User: My target is a DUF2487 domain-containing protein from Staphylococcaceae: MLYNNRDLRVLKDEIEFVDTAIVPFSNVDFDGNLLHHANNLELIQLITIQLEKQLKGRLMITPALTAVGGDHASLVQYRDQLTEYGFKNVVSLSFDNLEIEGIHNIKINSIPISDMDNEMKISIINDEVKSVIKQIIAVWNQ

My starting minibinder is: GVSQADRERVAYLANRIEAESNSDEKTDQSVLDFAADWNELVALAKKNGLSRDDVERIAREEQ

The two are predicted to dock like this:
């Protein structure tokens, strides 16, 4: 499921199957690495779109959550609300090794995609998505 | 009620999903198969008004 009116209308009826919330999380600091941060934001958006297409029946993708200055407070609030709403699993998808209680973090490889042609982008995204699905299956197993 | 064909398909998918989840070796194809199996199971459960507990019960009964 995506975070839109069409998909969310049925969430209460489907939440026992759509039991995993994916929170895309990206750093967007205005520093000397601005193009790197912009690349990562594009990359995670492409990965989450394709990931949802593969697992519509189990995943809900939240809006992308962005932060500056190493702040994780919003992610913790997302965990609290998603858990209270009924999701059995809260998974952060990020470019860092986050260790936050009650959140399963899956680290994405930061691959520079902005200069790639579309065929190469699609191939990279599909490879990353398969890797993410493998790790999510491990979360569902414990 | 749920047709026997749908009961058998639900049980087949649920048991295959369990086996795929517990496999020690996961390939690109096996993770895609897992994803497709889950999506089909949800579609069948929705078609037949089955809860997740109903699906688990059917999987045990049709073994």
């Amino acid at each position: 499921m995506l975070y839109n009116n069409r998909d969310l209308r049925v969430l209460k009826d489907e939440i026992e199957f759509v039991d995993t919330a994916i929170v895309p999380f990206s750093n967007v600091d205005f520093d000397g690495n601005l193009l790197h941060h912009a690349n990562n934001l594009e990359l995670i958006q492409l990965i989450t779109i394709q990931l949802e297409k593969q697992l519509k029946g189990r995943l809900m993708i939240t809006p992308a959550l962005t932060a500056v200055g190493g702040d994780h407070a919003s992610l913790v609030q997302y965990r609290d609300q998603l858990t209270e709403y009924g999701f059995k699993n809260v998974v952060s998808l990020s470019f860092d090794n986050l260790e936050i209680e009650g959140i399963h973090n899956i680290k994405i490889n930061s691959i520079p995609i902005s200069d790639m042609d579309n065929e190469m982008k699609i191939s990279i995204i599909n490879d990353e998505v398969k890797s993410v699905i493998k790790q999510i299956i491990a979360v569902w197993n414990q | 009620g749920v047709s026997q064909a749908d009961r058998e398909r639900v049980a087949y998918l649920a048991n295959r999903i369990e086996a795929e989840s517990n496999s020690d070796e996961k390939t690109d194809q096996s993770v895609l198969d897992f994803a497709a199996d889950w999506n089909e199971l949800v579609a069948l459960a929705k078609k037949n008004g089955l809860s997740r507990d109903d699906v688990e019960r059917i999987a045990r009964e049709e073994q």

How does it sit?

Expert: The structures and binding outcomes here are all predictions, with no affinity measurements behind them. The binder's second helix makes most of the contacts. Its Val31 and Phe34 lie against the target helix spanning Lys130 to Asn141, while Trp38, Val42 and Ala45 gather around target Phe17. Arg52 and Val55, in the binder's third helix, meet that same ring.

User: Ser21, in the first helix, hydrogen-bonds through its backbone to target Asn141, and loop residue Lys26 touches target Lys134 and Ile137. Is binding lost with S21A+K26Q?

Expert: Yes, predicted binding declines sharply, and no reliable pose emerges. Alanine could keep a backbone bond, so losing lysine's long chain may matter, but neither replacement is isolated.

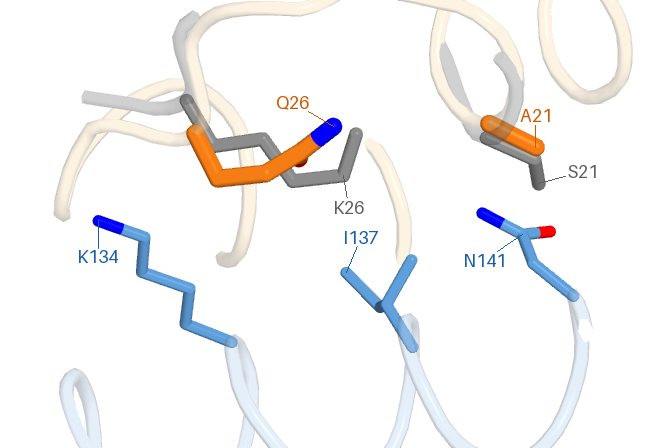
S21A+K26Q overlaid on the earlier pose near target Lys134, Ile137 and Asn141, with old side chains gray, new ones orange and target residues blue. In every panel, a dashed line is a polar contact in that particular model; the text goes by what most predictions agree on, which may be fewer bonds.

User: Leu32 rests on target Lys130, and Val55 on target Phe17. Would L32Y+V55R make a stronger or weaker binder?

Expert: Much weaker, in the prediction, with its placement uncertain. Arginine probably suits a close nonpolar contact poorly, and tyrosine adds bulk.

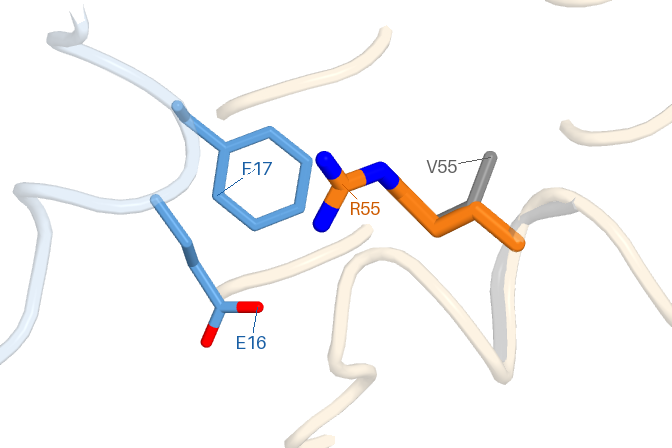
V55R overlaid on the earlier pose beside target Glu16 and Phe17.

User: Phe34 touches target Ile137 and Trp140. Arg52 contacts target Glu16 and Phe17 and forms a salt bridge with Asp19. Does F34R+R52M improve binding?

Expert: No, it makes predicted binding far worse, leaving no dependable pose. The pair plausibly puts charge on a hydrophobic patch while removing a charge that has a partner.

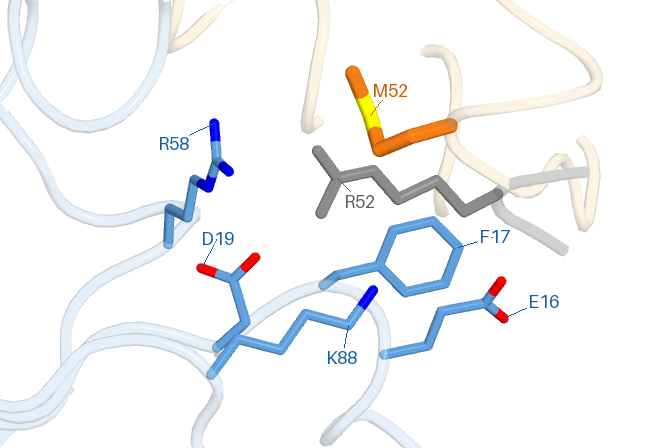
R52M near target Glu16, Phe17 and Asp19.

User: Val31 nestles among target Lys130, Ile133, Lys134 and Ile137. Is binding lost with V31Q+R52Q?

Expert: Yes, modelled binding falls steeply, and the pose is unresolved. Glutamine may be too polar for valine's niche, and it cannot reproduce Arg52's salt bridge.

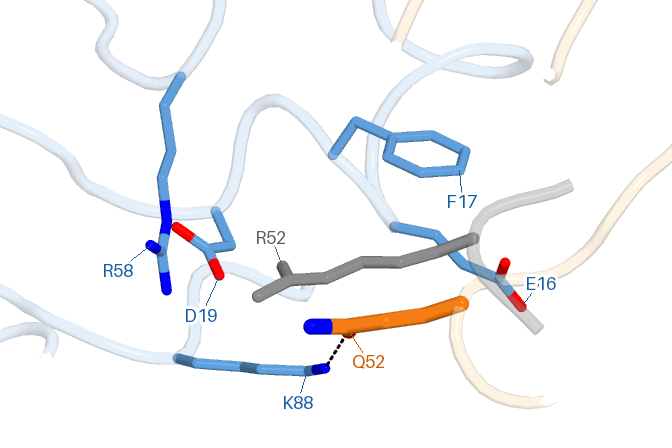
R52Q beside target Glu16, Phe17 and Asp19.

User: Ala35, in the second helix, touches target Leu55. Would you call A35F+R52K stronger or weaker?

Expert: Far weaker, as computed, without a convincing pose. Phenylalanine may overfill alanine's space, while lysine keeps arginine's charge but lacks its reach and hydrogen-bonding geometry.

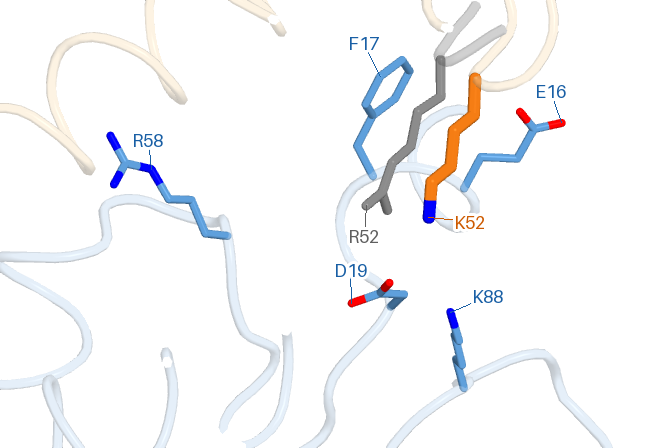
R52K with target Glu16, Phe17 and Asp19.

User: Val42 meets target Phe17 and Gly57. Does F34V+V42L, which also changes the ring against target Trp140, improve binding?

Expert: No, predicted binding is much worse, with no settled placement. Both replacements are hydrophobic, which suggests that shape matters too.

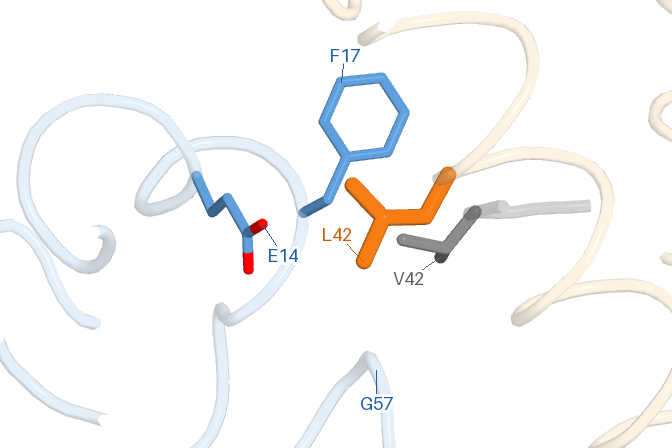
V42L near target Glu14, Phe17 and Gly57.

User: Arg16, in the first helix, has no lasting target contact, unlike Lys26. Is binding lost with R16K+K26Q?

Expert: Yes, expected binding drops heavily, and the pose is uncertain. A second setback involving K26Q casts suspicion on it without proving it responsible.

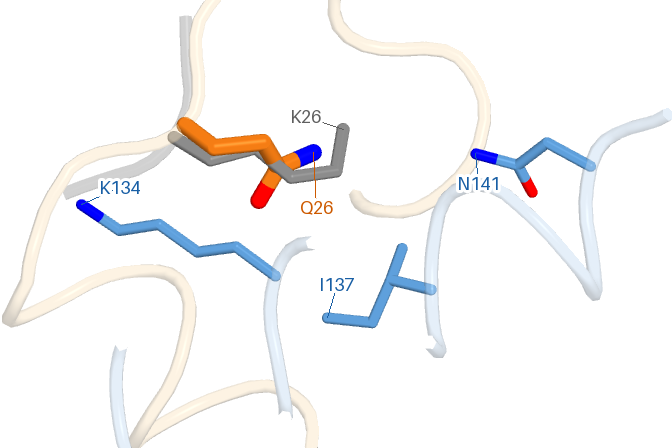
K26Q beside target Lys134, Ile137 and Asn141.

User: Take the valines against target Ile133 and Phe17. Would V31L+V55M be stronger or weaker?

Expert: Much weaker by prediction, with no trustworthy pose. Longer side chains may crowd sites that fit compact valines.

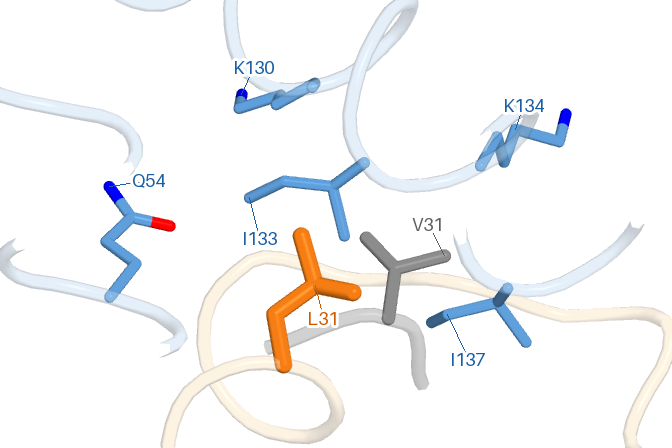
V31L among target Lys130, Ile133, Lys134 and Ile137.

User: Does F34K+V55L, at the contacts with target Trp140 and Phe17, improve binding?

Expert: No, computed binding is far worse, and no clear arrangement emerges. Lysine probably cannot replace the broad aromatic surface, though leucine could also fit badly.

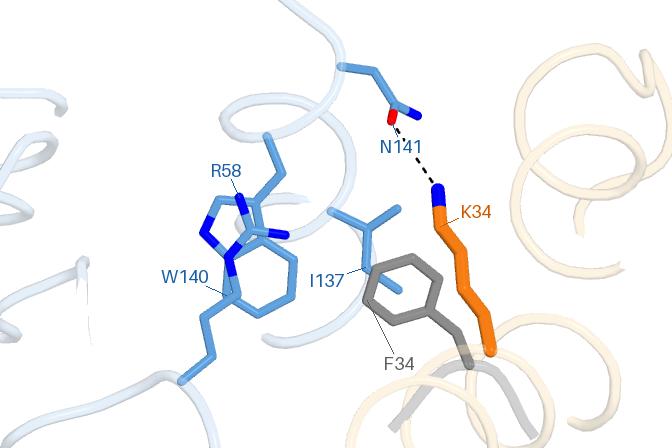
F34K near target Ile137 and Trp140.

User: Loop residues Ser23 and Asp24 make no consistent target contact. Is binding lost with S23A+D24G?

Expert: No, predicted binding improves, and this becomes the incumbent, carrying both replacements forward. Neither new residue steadily touches the target, and Lys26 loses its contact with target Lys134, so direct packing does not explain the gain. Glycine might let the loop turn more comfortably.

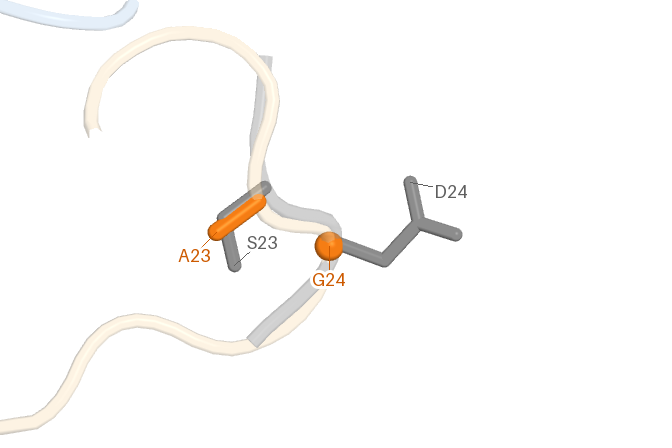
S23A+D24G in the binder's loop.

User: Ser51, in another loop, only grazes target Glu16 and Phe17, while Val31 fills its niche. Would V31L+S51R be stronger or weaker than the incumbent?

Expert: Far weaker, as modelled. Arg51 gains a salt bridge to target Glu16, but Leu31 keeps only target Ile133 and Lys134, and Leu32 leaves target Lys130. The larger residue at 31 may displace that end of the helix.

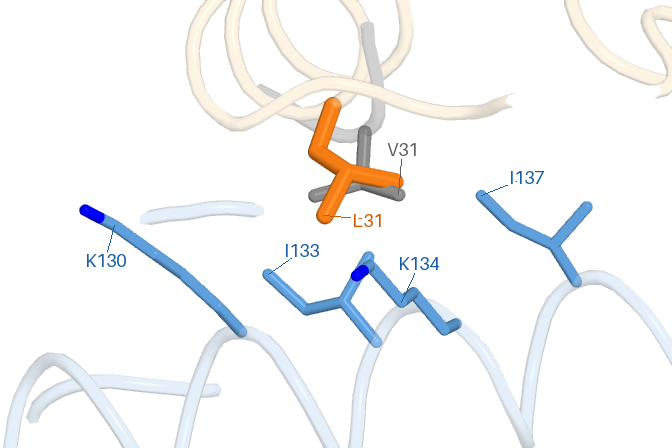
V31L against target Lys130, Ile133, Lys134 and Ile137.

User: Does S21N+V31E, at the contacts with target Asn141 and the Ile133 patch, improve binding?

Expert: No, this step makes predicted binding much worse and the pose unreliable. Despite the target's nearby lysines, burying glutamate against isoleucines is probably costly.

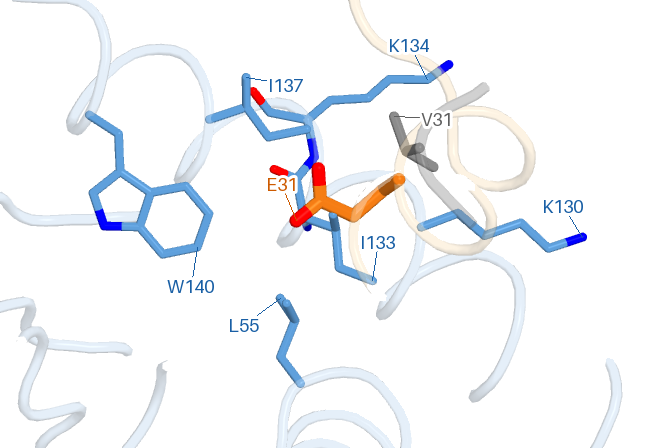
V31E overlaid on the earlier pose near target Lys130, Ile133, Lys134 and Ile137.

User: Val31 and Phe34 both touch target Ile137. Is binding lost with V31A+F34L?

Expert: Yes, computed binding declines greatly. Leu34 keeps both partners and Lys26 regains target Lys134, but Ala31 reaches only that lysine. Target Lys130 loses its salt bridge with binder Asp28 and its contact with Leu32. The smaller side chains likely underfill the interface.

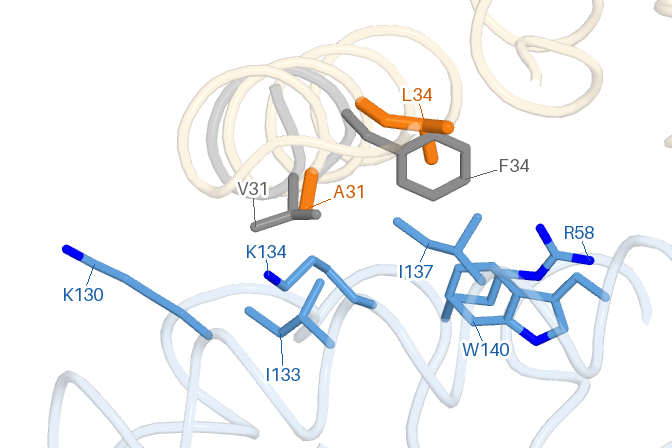
V31A+F34L facing target Lys130, Lys134, Ile137 and Trp140.

User: Lys26 now touches just target Ile137, and Ala45 meets target Phe17. Would K26Y+A45M be stronger or weaker?

Expert: Weaker, by prediction. Tyr26 adds contact with target Lys134 and a hydrogen bond to Asn141, and Met45 keeps target Phe17. Phe34 and Trp38 gain target Leu55, but Ala35 loses it, and Val31 loses target Ile137. The new contacts may come at the cost of how the helix sits.

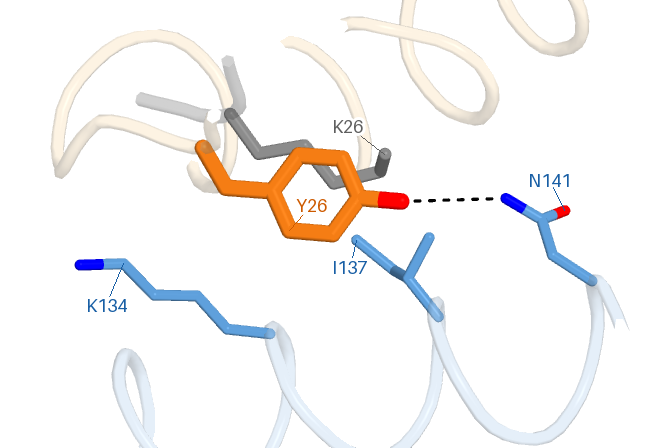
K26Y beside target Lys134, Ile137 and Asn141.

User: In the incumbent, second-helix Asp28 pairs with target Lys130 and Lys134, near Asp127, and Val42 adjoins target Phe17. Does D28N+V42W improve binding?

Expert: No, expected binding is far worse, with no credible pose. Asparagine gives up the salt bridges, and tryptophan may crowd position 42.

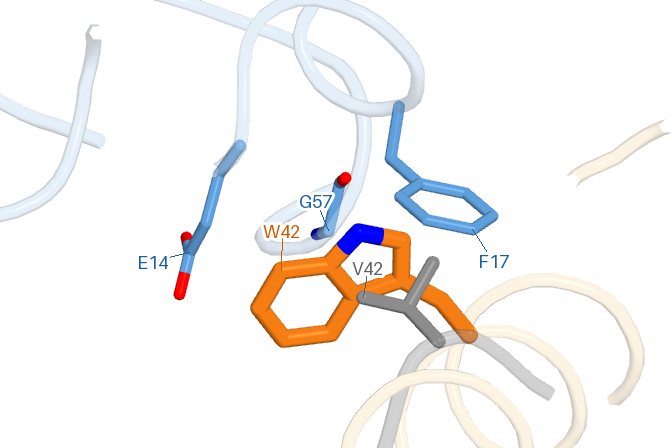
V42W near target Glu14, Phe17 and Gly57.

User: On that helix, Lys46 forms a salt bridge with target Glu14, and Leu32 leans on target Lys130. Is binding lost with L32K+K46T?

Expert: Yes, modelled binding falls sharply, and placement is uncertain. The likely costs are repulsion at one end and a lost attraction at the other.

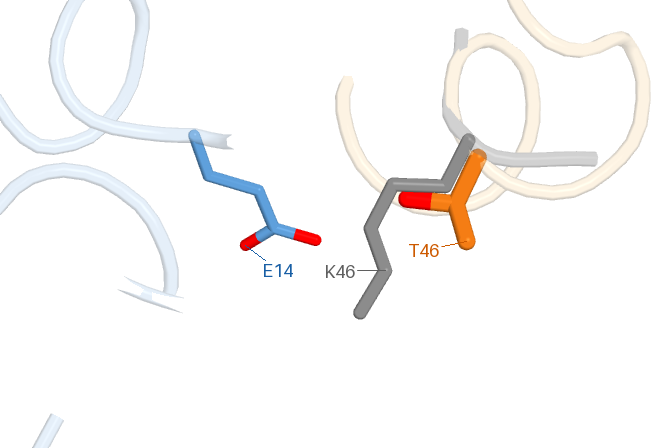
K46T beside target Glu14.

User: Trp38 touches target Phe17, Gly57 and Arg58 and hydrogen-bonds to that glycine's backbone, while Ser21 bonds to target Asn141. Would S21Q+W38P be stronger or weaker?

Expert: Much weaker, as predicted, with no reliable pose. Proline removes the large ring and its hydrogen bond, and probably disrupts the helix.

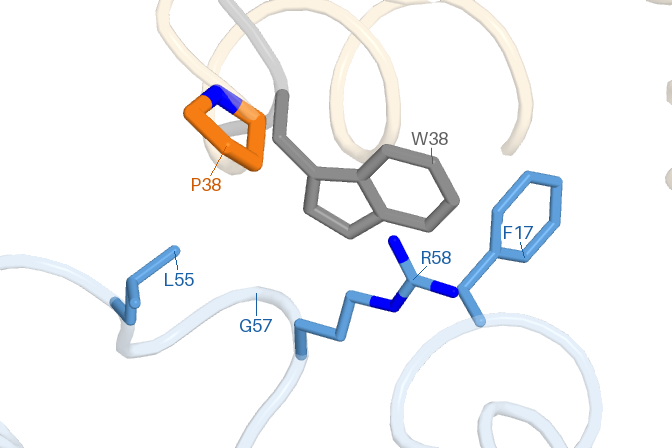
W38P overlaid on the earlier pose near target Phe17, Leu55, Gly57 and Arg58.

User: Neither Arg16 nor second-helix Asp37 holds a steady target contact. Does R16Q+D37H improve binding?

Expert: Yes, predicted binding improves, making this the incumbent. Neither replacement forms a lasting contact, so the interface offers no direct explanation. An effect on the binder's own fold is possible.

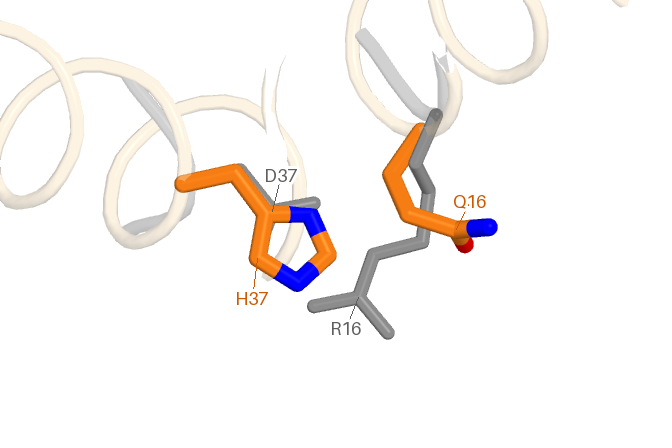
R16Q+D37H on the binder's first and second helices.

User: Which design comes out best overall?

Expert: The one carrying R16Q+S23A+D24G+D37H, which is predicted to bind far better than the start and has a confidently modelled interface: GVSQADRERVAYLANQIEAESNAGEKTDQSVLDFAAHWNELVALAKKNGLSRDDVERIAREEQ

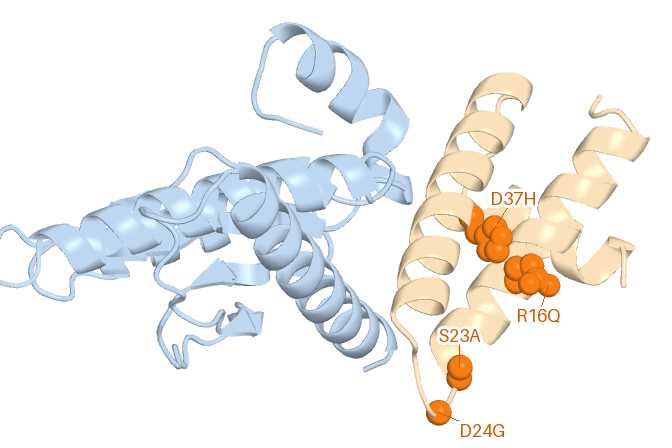
The final complex, with the target pale blue, the binder pale orange and side chains that differ from the start as orange spheres.

User: What does this target want from a binder?

Expert: The predictions favor a helix closely fitted to two patches. For the target's Ile133, Ile137 and Trp140 patch, they favor compact Val31 and aromatic Phe34, with small Ala35 beside target Leu55. Around target Phe17, they favor Trp38 accompanied by the modest side chains of Val42, Ala45 and Val55.

The favored designs also keep Lys26 and Leu32 against the target, Asn39 bonded to its backbone, and three salt bridges: Asp28 to target Lys130, Lys46 to target Glu14, and Arg52 to target Asp19.

The predictions argue against resizing or charging the hydrophobic core, removing those bridges, or putting proline in the helix, although paired replacements leave individual blame uncertain. The predicted gains come from leaving the interface residues intact and changing positions outside it.